Mutating a nanobody against ClpS

A histidine, the only one in the protein, sits on a helix at the chosen site of ClpS, the ATP-dependent Clp protease adapter from Bacillota. The site combines hydrophobic helix surfaces with a loop rich in polar and acidic residues. All structures and outcomes described here came from computation, and none from experiment.

Target sequence: MSQVKKEQSKKTGIKIKFKEPSLYDVIMLNDDFTTMDFVVAILTELFDKNQPEAVELMLKVHKEGQAAVARYPFDIAETKRRAAVERARAEGFPFQLRLDKV

Starting nanobody: EVQLQASGGGFVQPGGSLRLSCAASGSISSLSAVGWFRQAPGKEREFVSAIFPNLGDISYYADSVKGRFTISRDNSKNTVYLQMNSLRAEDTATYYCAPLENMRPLSSIDYWGQGTQVTVSS

Here is the predicted structure of the unmutated complex.
């Protein structure tokens, strides 16, 4: 009835199975009101884009209606999506991001 | 509201150069971006280049024109330019400039105005 028995029984026969996290694409959607300056700020500050990358993604949304801007595990993707949307709503913009499971 | 007018088109031989102008009725610095677009007969309008006055004049180009076209701005003349070098027959189109203020899809824009014709032919 020693601490040694507890420690060894936890070691033996235990099979740890790691699940690789599912990845999600963060999809930026078009709208008629959100300014391009705001979008560049979001992409550079929250999604680690430099200015040329942010401009390219923004122009792709403008041309194609949407663009994948980043790929993260769900918790990170959702946290960044929420932060971006909250900033947009604070400025009165209807800016939207969608998560697509990869 | 800033109105934009494209000009400077013409006829040019392959390998030649032209400079297009986009003159504004108000301050170009009040715009998020100014874009150049083109449309050949029977084709959809396509993006060519854009400049962002309030982001240090950062510029962007379609892959088909990179290295041949240069967008620039002259604030004293309130004008955006598109310098087109090494022109090819495939560059033949009507060229338009337009403000890019928001995330609106290009297909929903209906204020293209009058374009300027560029014809590249032997």
């Amino acid at each position: 009835m020693s601490q040694v028995k507890k420690e060894q029984s936890k070691k033996t026969g235990i099979k740890i199975k790691f699940k690789e996290p599912s990845l999600y694409d963060v999809i930026m959607l078009n709208d008629d009101f959100t300014t391009m300056d705001f979008v560049v700020a979001i992409l550079t500050e929250l999604f680690d884009k430099n200015q040329p990358e942010a401009v390219e993604l923004m122009l792709k949304v403008h041309k194609e209606g949407q663009a994948a801007v980043a790929r993260y595990p769900f918790d990170i993707a959702e946290t960044k999506r929420r932060a971006a949307v909250e900033r947009a709503r604070a400025e009165g913009f209807p800016f939207q991001l969608r998560l697509d499971k990869v | 509201e800033v109105q934009l007018q494209a000009s400077g088109g013409g006829f040019v031989q392959p390998g030649g150069s032209l400079r297009l102008s986009c003159a504004a009725s108000g301050s170009i610095s009040s715009l998020s971006a100014v874009g150049w677009f083109r449309q050949a007969p029977g084709k959809e309008r396509e993006f060519v280049s854009a400049i962002f006055p309030n982001l240090g004049d950062i510029s962007y180009y379609a892959d088909s024109v990179k290295g041949r076209f240069t967008i620039s701005r002259d604030n004293s003349k309130n004008t955006v330019y598109l310098q087109m070098n090494s022109l090819r027959a495939e560059d033949t189109a009507t060229y338009y400039c337009a403000p890019l203020e928001n995330m609106r899809p290009l297909s929903s824009i209906d204020y293209w105005g009058q374009g300027t014709q560029v014809t590249v032919s032997s």

Residues are numbered sequentially along each chain, not by an antibody scheme. In the starting model, the nanobody's CDR3 lay between the target's Asn30 to Thr34 loop and His62, while CDR2 and nearby framework residues covered the target helix from Pro52 to Leu59. Every mutation was in the nanobody, and each variant was built on and compared with the current lead, initially this starting design.

Asn102Leu, in CDR3, gave a predicted loss. The asparagine had hydrogen-bonded to the backbone of target Asp32 and rested against Asp32 and Phe33. The variant could not be placed reliably, perhaps because a leucine side chain cannot form that bond.

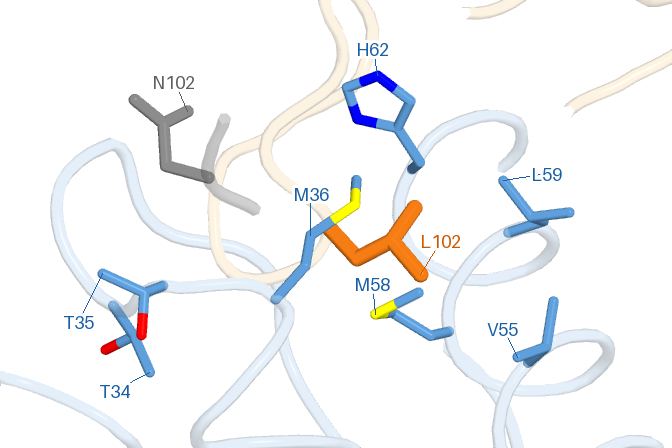
Asn102Leu laid onto the earlier pose near target Thr34, Met36 and His62, with the old side chain gray, the new one orange and target residues blue. Only one of the repeated predictions is pictured each time, with dashes for its possible hydrogen bonds; the text follows the consensus of the predictions, so the two can differ.

Arg104Pro, also in CDR3, was computed to be unfavorable. The arginine had formed a salt bridge with target Asp32, and its backbone had hydrogen-bonded to Asp31 and His62. Proline lacks both the charge and a backbone NH, which may be why no dependable pose emerged.

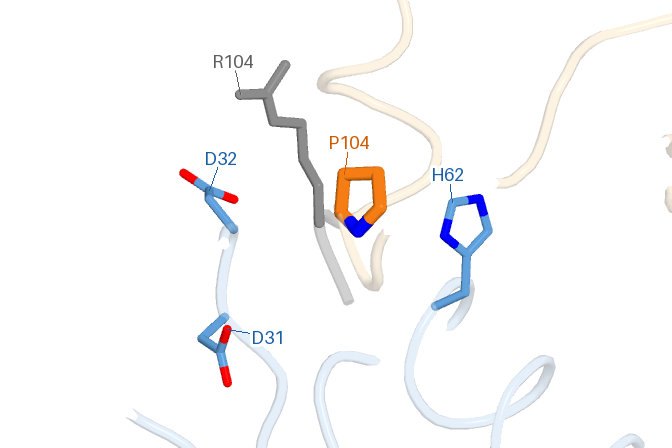
Arg104Pro beside target Asp31, Asp32 and His62.

Leu55Gly + Ile58Trp, both in CDR2, was expected to be a weaker binder. Leu55 had only grazed target Val40 and Gln51, while Ile58 had leaned on target Pro52. The variant's placement was uncertain, and the effects of the two mutations could not be separated.

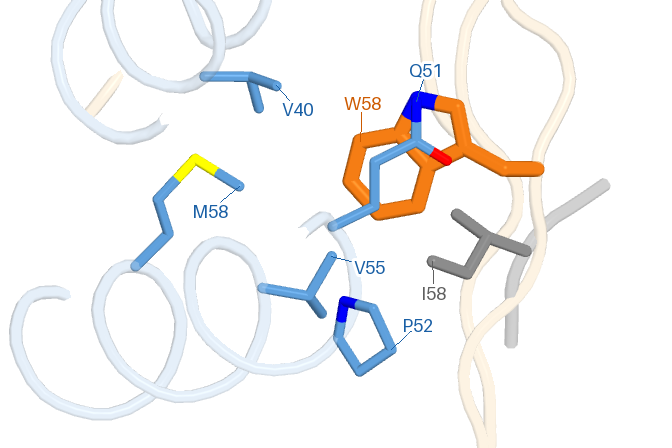
Ile58Trp near target Gln51, Pro52 and Val55.

Leu55Phe + Arg104Pro produced a predicted loss. It enlarged a marginal CDR2 side chain and again removed the arginine facing target Asp32, leaving no trustworthy pose. Since the proline had been unfavorable alone, this said little about the phenylalanine.

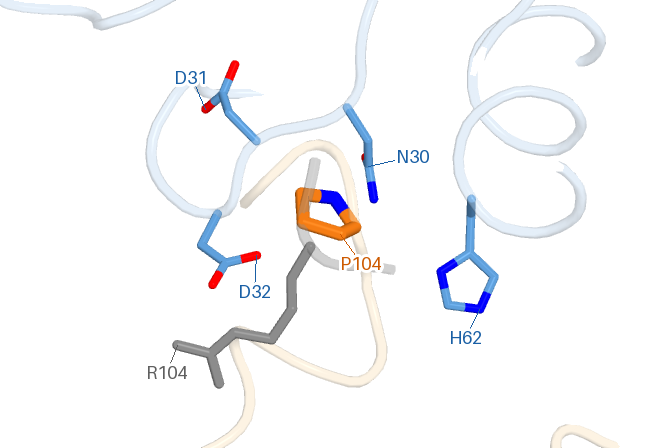
Arg104Pro near target Asn30, Asp31, Asp32 and His62.

Ile58Lys was computed to be unfavorable. The isoleucine had offered a compact nonpolar surface to the ring of target Pro52. A flexible, charged lysine probably suited that spot less well, although the model was too uncertain to show it.

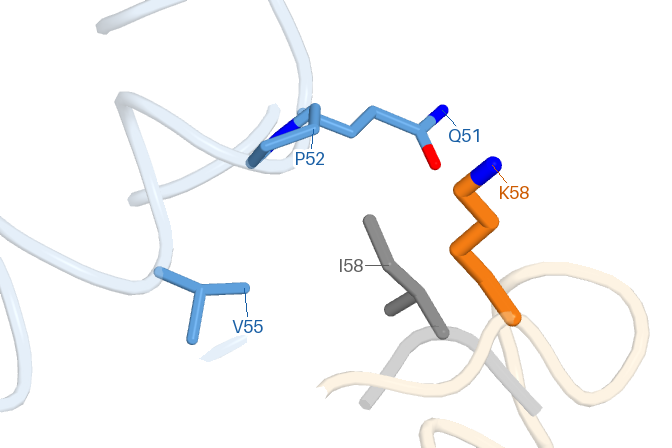
Ile58Lys beside target Gln51, Pro52 and Val55.

Asn54Arg + Leu106Phe brought a large predicted gain and became the current lead. In CDR2, Asn54 had made no lasting contact, whereas the longer, positive arginine formed a salt bridge with target Asp37. In CDR3, phenylalanine kept the leucine's backbone hydrogen bond to target His62 and its packing against His62 and Lys63. Elsewhere, nanobody Ser32 met target Met36, and Met103 added a backbone bond to target Asp31 and contact with Met58. Neither mutation was tested alone, so the credit belonged to the pair.

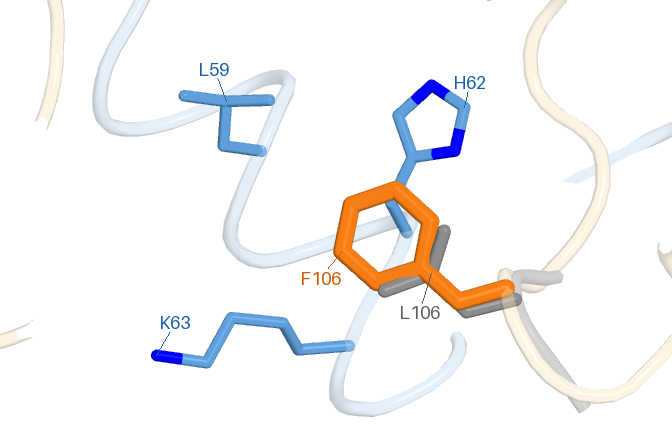
Leu106Phe beside target Leu59, His62 and Lys63.

Met103Leu left predicted binding essentially unchanged and was not kept. This CDR3 methionine had nestled among target Met28, Asn30, Asp31, Thr34, Val39, Met58 and Val61. Leucine preserved the backbone bonds to Asp31 and Thr34, gave up packing on Met28, Asp31 and Met58, and reached Phe95, apparently an even trade within a largely hydrophobic pocket.

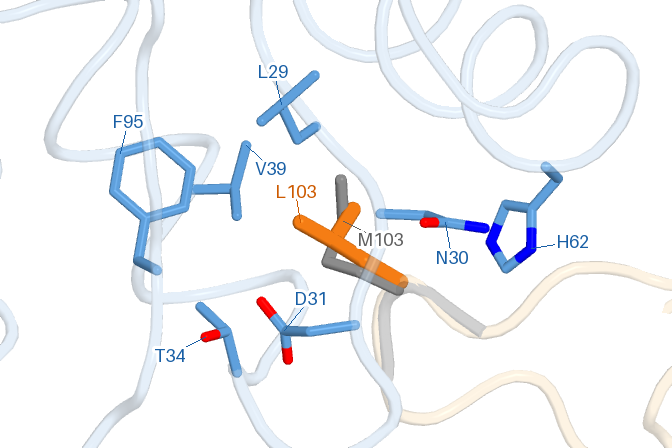
Met103Leu among target Asn30, Thr34, Val39 and Phe95.

Phe52Gly, in CDR2, caused a large predicted loss. The ring had covered target Met36, Val55, Met58 and Leu59. Glycine offered no side chain to this greasy patch, a likely reason the complex could no longer be modelled with confidence.

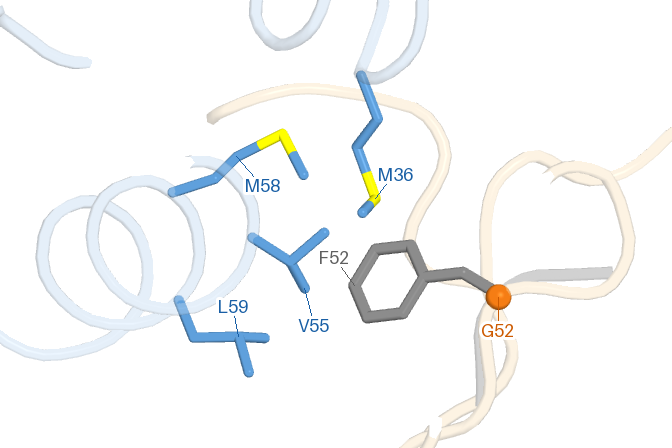
Phe52Gly facing target Met36, Val55, Met58 and Leu59.

Leu55Gly, now alone, was expected to be a weaker binder. The leucine had packed against target Val40 in the current lead, and glycine made no persistent contact. Nanobody Ala33 and Met103 picked up target Met36 and Phe95, respectively, but Asn102 lost Phe33, and Met103 lost Met58 and its backbone bond to Asp31. Nonpolar bulk at position 55 thus seemed useful.

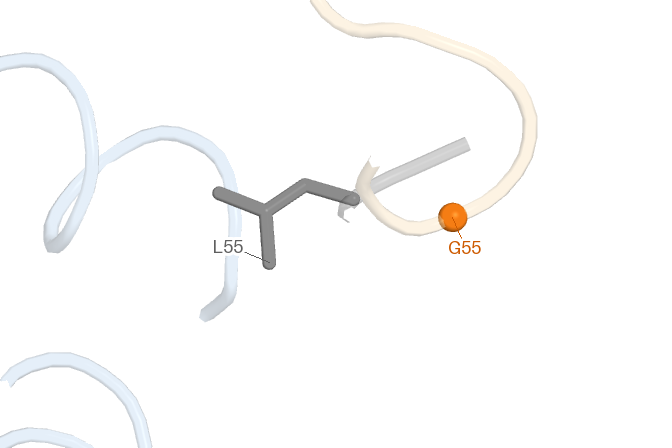
Leu55Gly with the old binder laid onto the new pose, where no target residue is close enough to be drawn.

Phe52Pro was computed to be strongly unfavorable. No reliable pose was found. Proline's small ring probably could not span the patch from target Met36 to Leu59, and it may also have constrained the CDR2 backbone.

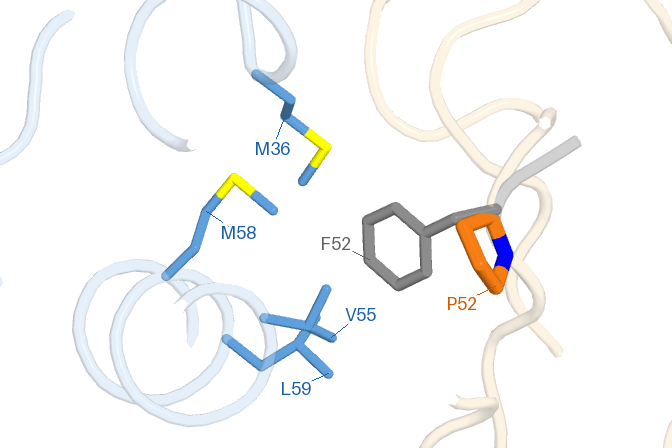
Phe52Pro laid onto the earlier pose near target Met36, Val55, Met58 and Leu59.

Phe52Ser led to a predicted loss. Of the phenylalanine's four partners, the small, polar serine only brushed target Val55. Nanobody Leu55, Tyr60 and Met103 also lost contact with target Val40, Glu56 and Met58, respectively, despite new CDR3 contacts with His62 and Phe95. The contacts did not explain why serine cost less than glycine or proline.

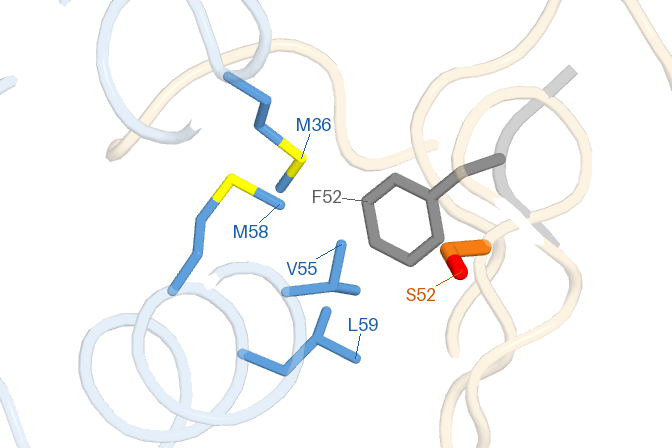
Phe52Ser facing target Met36, Val55, Met58 and Leu59.

Phe106Ile was expected to weaken binding. Isoleucine retained the backbone bond and packing with target His62 but no longer reached Lys63, and Met103 lost its backbone bond to target Asp31 and contact with Met58. A broad ring may cover the lysine's hydrocarbon stem better than a short, branched side chain.

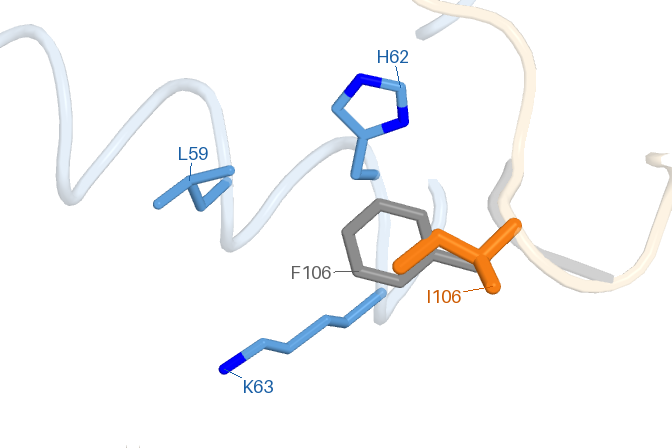
Phe106Ile beside target Leu59, His62 and Lys63.

Arg104His resulted in a predicted loss. Histidine kept the backbone bonds to target Asp31 and His62 and the packing on Asp32, while Met103 lost target Met58. The arginine showed no salt bridge in this lead, so the contacts explained little, though its positive charge may still have suited the acidic loop.

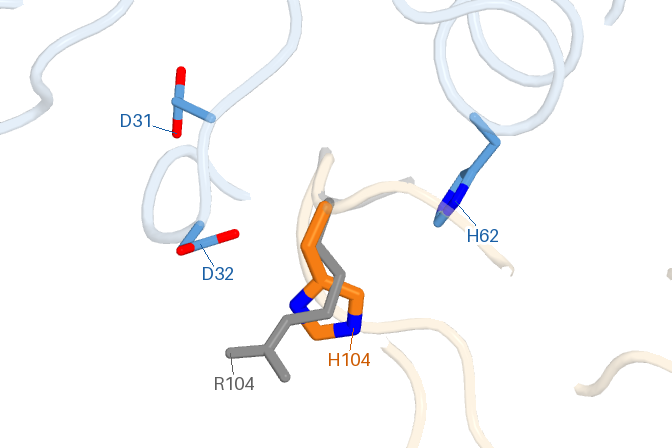
Arg104His beside target Asp31, Asp32 and His62.

Phe106His was computed to be strongly unfavorable. The phenylalanine had lain against target His62 and Lys63, and its replacement yielded no credible pose. Histidine is aromatic too, but smaller and more polar, suggesting that the position needed nonpolar surface more than a ring as such.

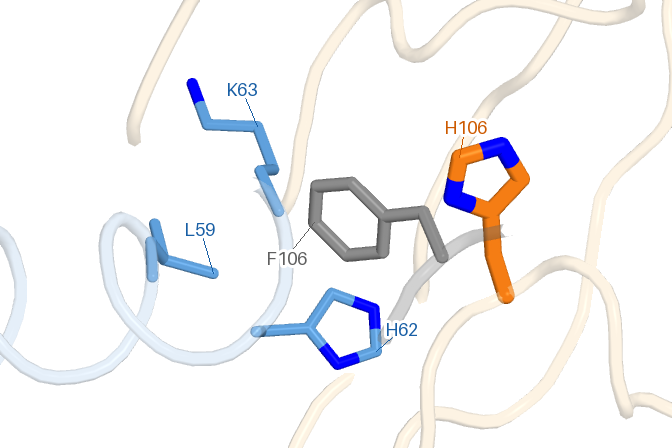
Phe106His near target Leu59, His62 and Lys63.

Leu55Phe, this time alone, delivered a predicted gain and became the current lead. Where leucine had reached only target Val40, the ring also touched Met36, Asp37, Gln51, Val55 and Met58, plausibly filling space between the helices. Nanobody Tyr60 gained hydrogen bonds to the backbone of target Pro52 and Glu56, and Asn102 met Thr34, although Glu101 lost a backbone bond to Met36. Its earlier pairing with Arg104Pro, on a different lead, had concealed any such benefit.

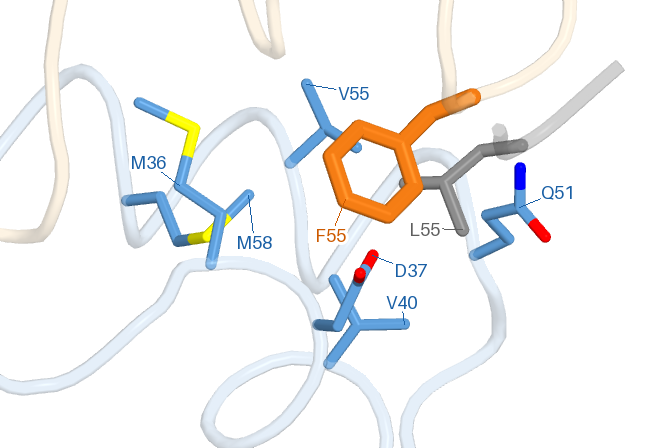
Leu55Phe among target Met36, Asp37, Val40, Gln51, Val55 and Met58.

Met103Ser + Phe106Asp was expected to be a much weaker binder. The methionine had filled the pocket lined by target Val39 and Val61, and the phenylalanine had covered Leu59, His62 and Lys63. Exchanging both for small polar residues probably removed too much hydrophobic contact, but the pose was unresolved and neither mutation could be singled out.

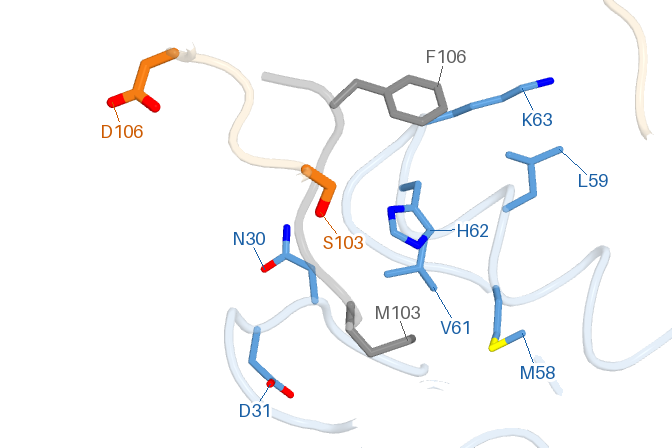
Met103Ser + Phe106Asp laid onto the earlier pose near target Asn30, Val61, His62 and Lys63.

Met103Leu, repeated with Phe55 in place, was computed to be favorable and became the current lead. Leucine again exchanged target Met28 and Met58 for Phe95 and held both backbone bonds, but now also kept its packing on Asp31. That small difference did not clearly explain the gain. A mutation that was neutral on one lead had proved worth retesting on another.

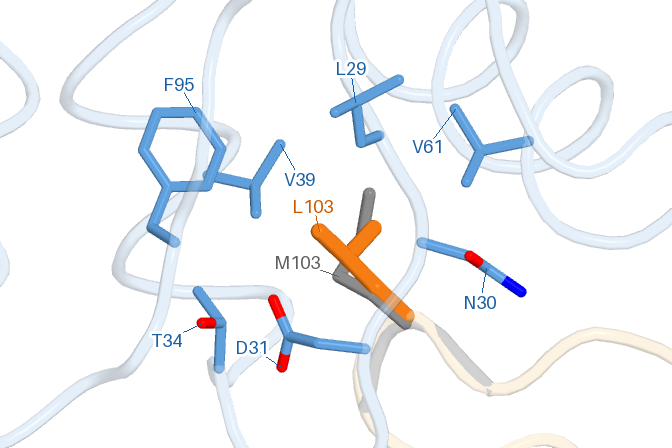
Met103Leu among target Asn30, Asp31, Thr34, Val39, Val61 and Phe95.

Phe52Ile incurred a large predicted loss. The ring had contacted target Met36, Val55 and Leu59, while isoleucine reached only Val55. Nanobody Phe55 also lost target Met36 and Val55, and Ile58 lost Pro52, although Arg54 packed closer to Asp37. Hydrophobicity alone seemed insufficient without the ring's reach.

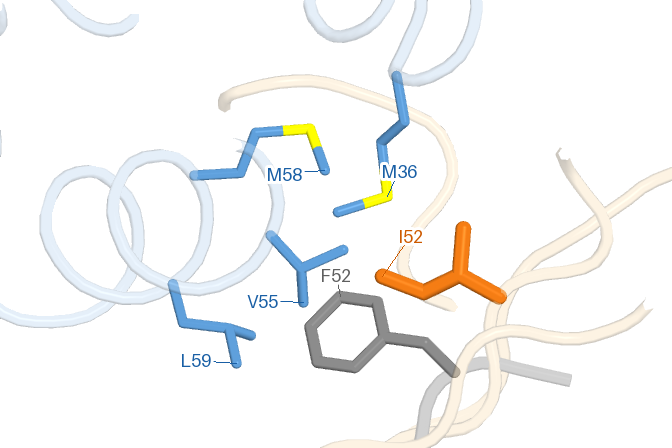
Phe52Ile facing target Met36, Val55, Met58 and Leu59.

The best design therefore carried Asn54Arg + Leu55Phe + Met103Leu + Leu106Phe. Its interface was modelled with confidence, and it was expected to be a much stronger binder than the starting nanobody.

Final nanobody: EVQLQASGGGFVQPGGSLRLSCAASGSISSLSAVGWFRQAPGKEREFVSAIFPRFGDISYYADSVKGRFTISRDNSKNTVYLQMNSLRAEDTATYYCAPLENLRPFSSIDYWGQGTQVTVSS

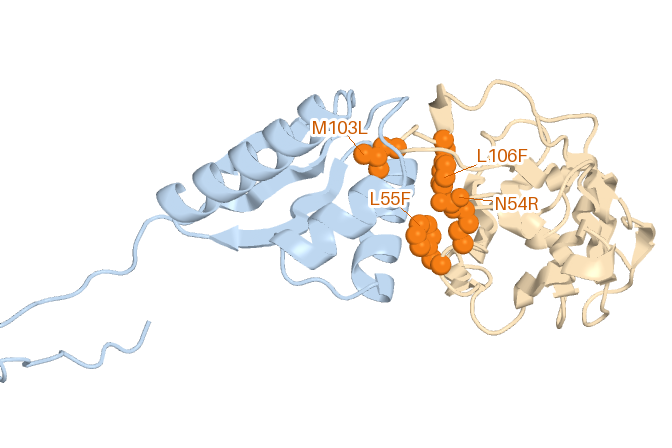
The final complex, with the target pale blue, the nanobody pale orange and the side chains that differ from the start as orange spheres.

The predictions favored broad nonpolar side chains over the target's helices: nanobody Phe52 and Phe55 around target Met36, Val40, Val55 and Leu59, Ile58 on target Pro52, and Phe106 against His62 and Lys63. Framework residues Phe47 and Tyr60 added to this cover but were never varied. In CDR3, the models preferred leucine at 103, in the pocket by target Val39, Val61 and Phe95, with Asn102 and Arg104 hydrogen-bonded along the acidic loop. Arg54 complemented target Asp37, though its own contribution was never isolated. The predictions argued against proline at 52 or 104, leucine at 102, histidine at 104, lysine at 58, and smaller or more polar replacements for the three phenylalanines at 52, 55 and 106.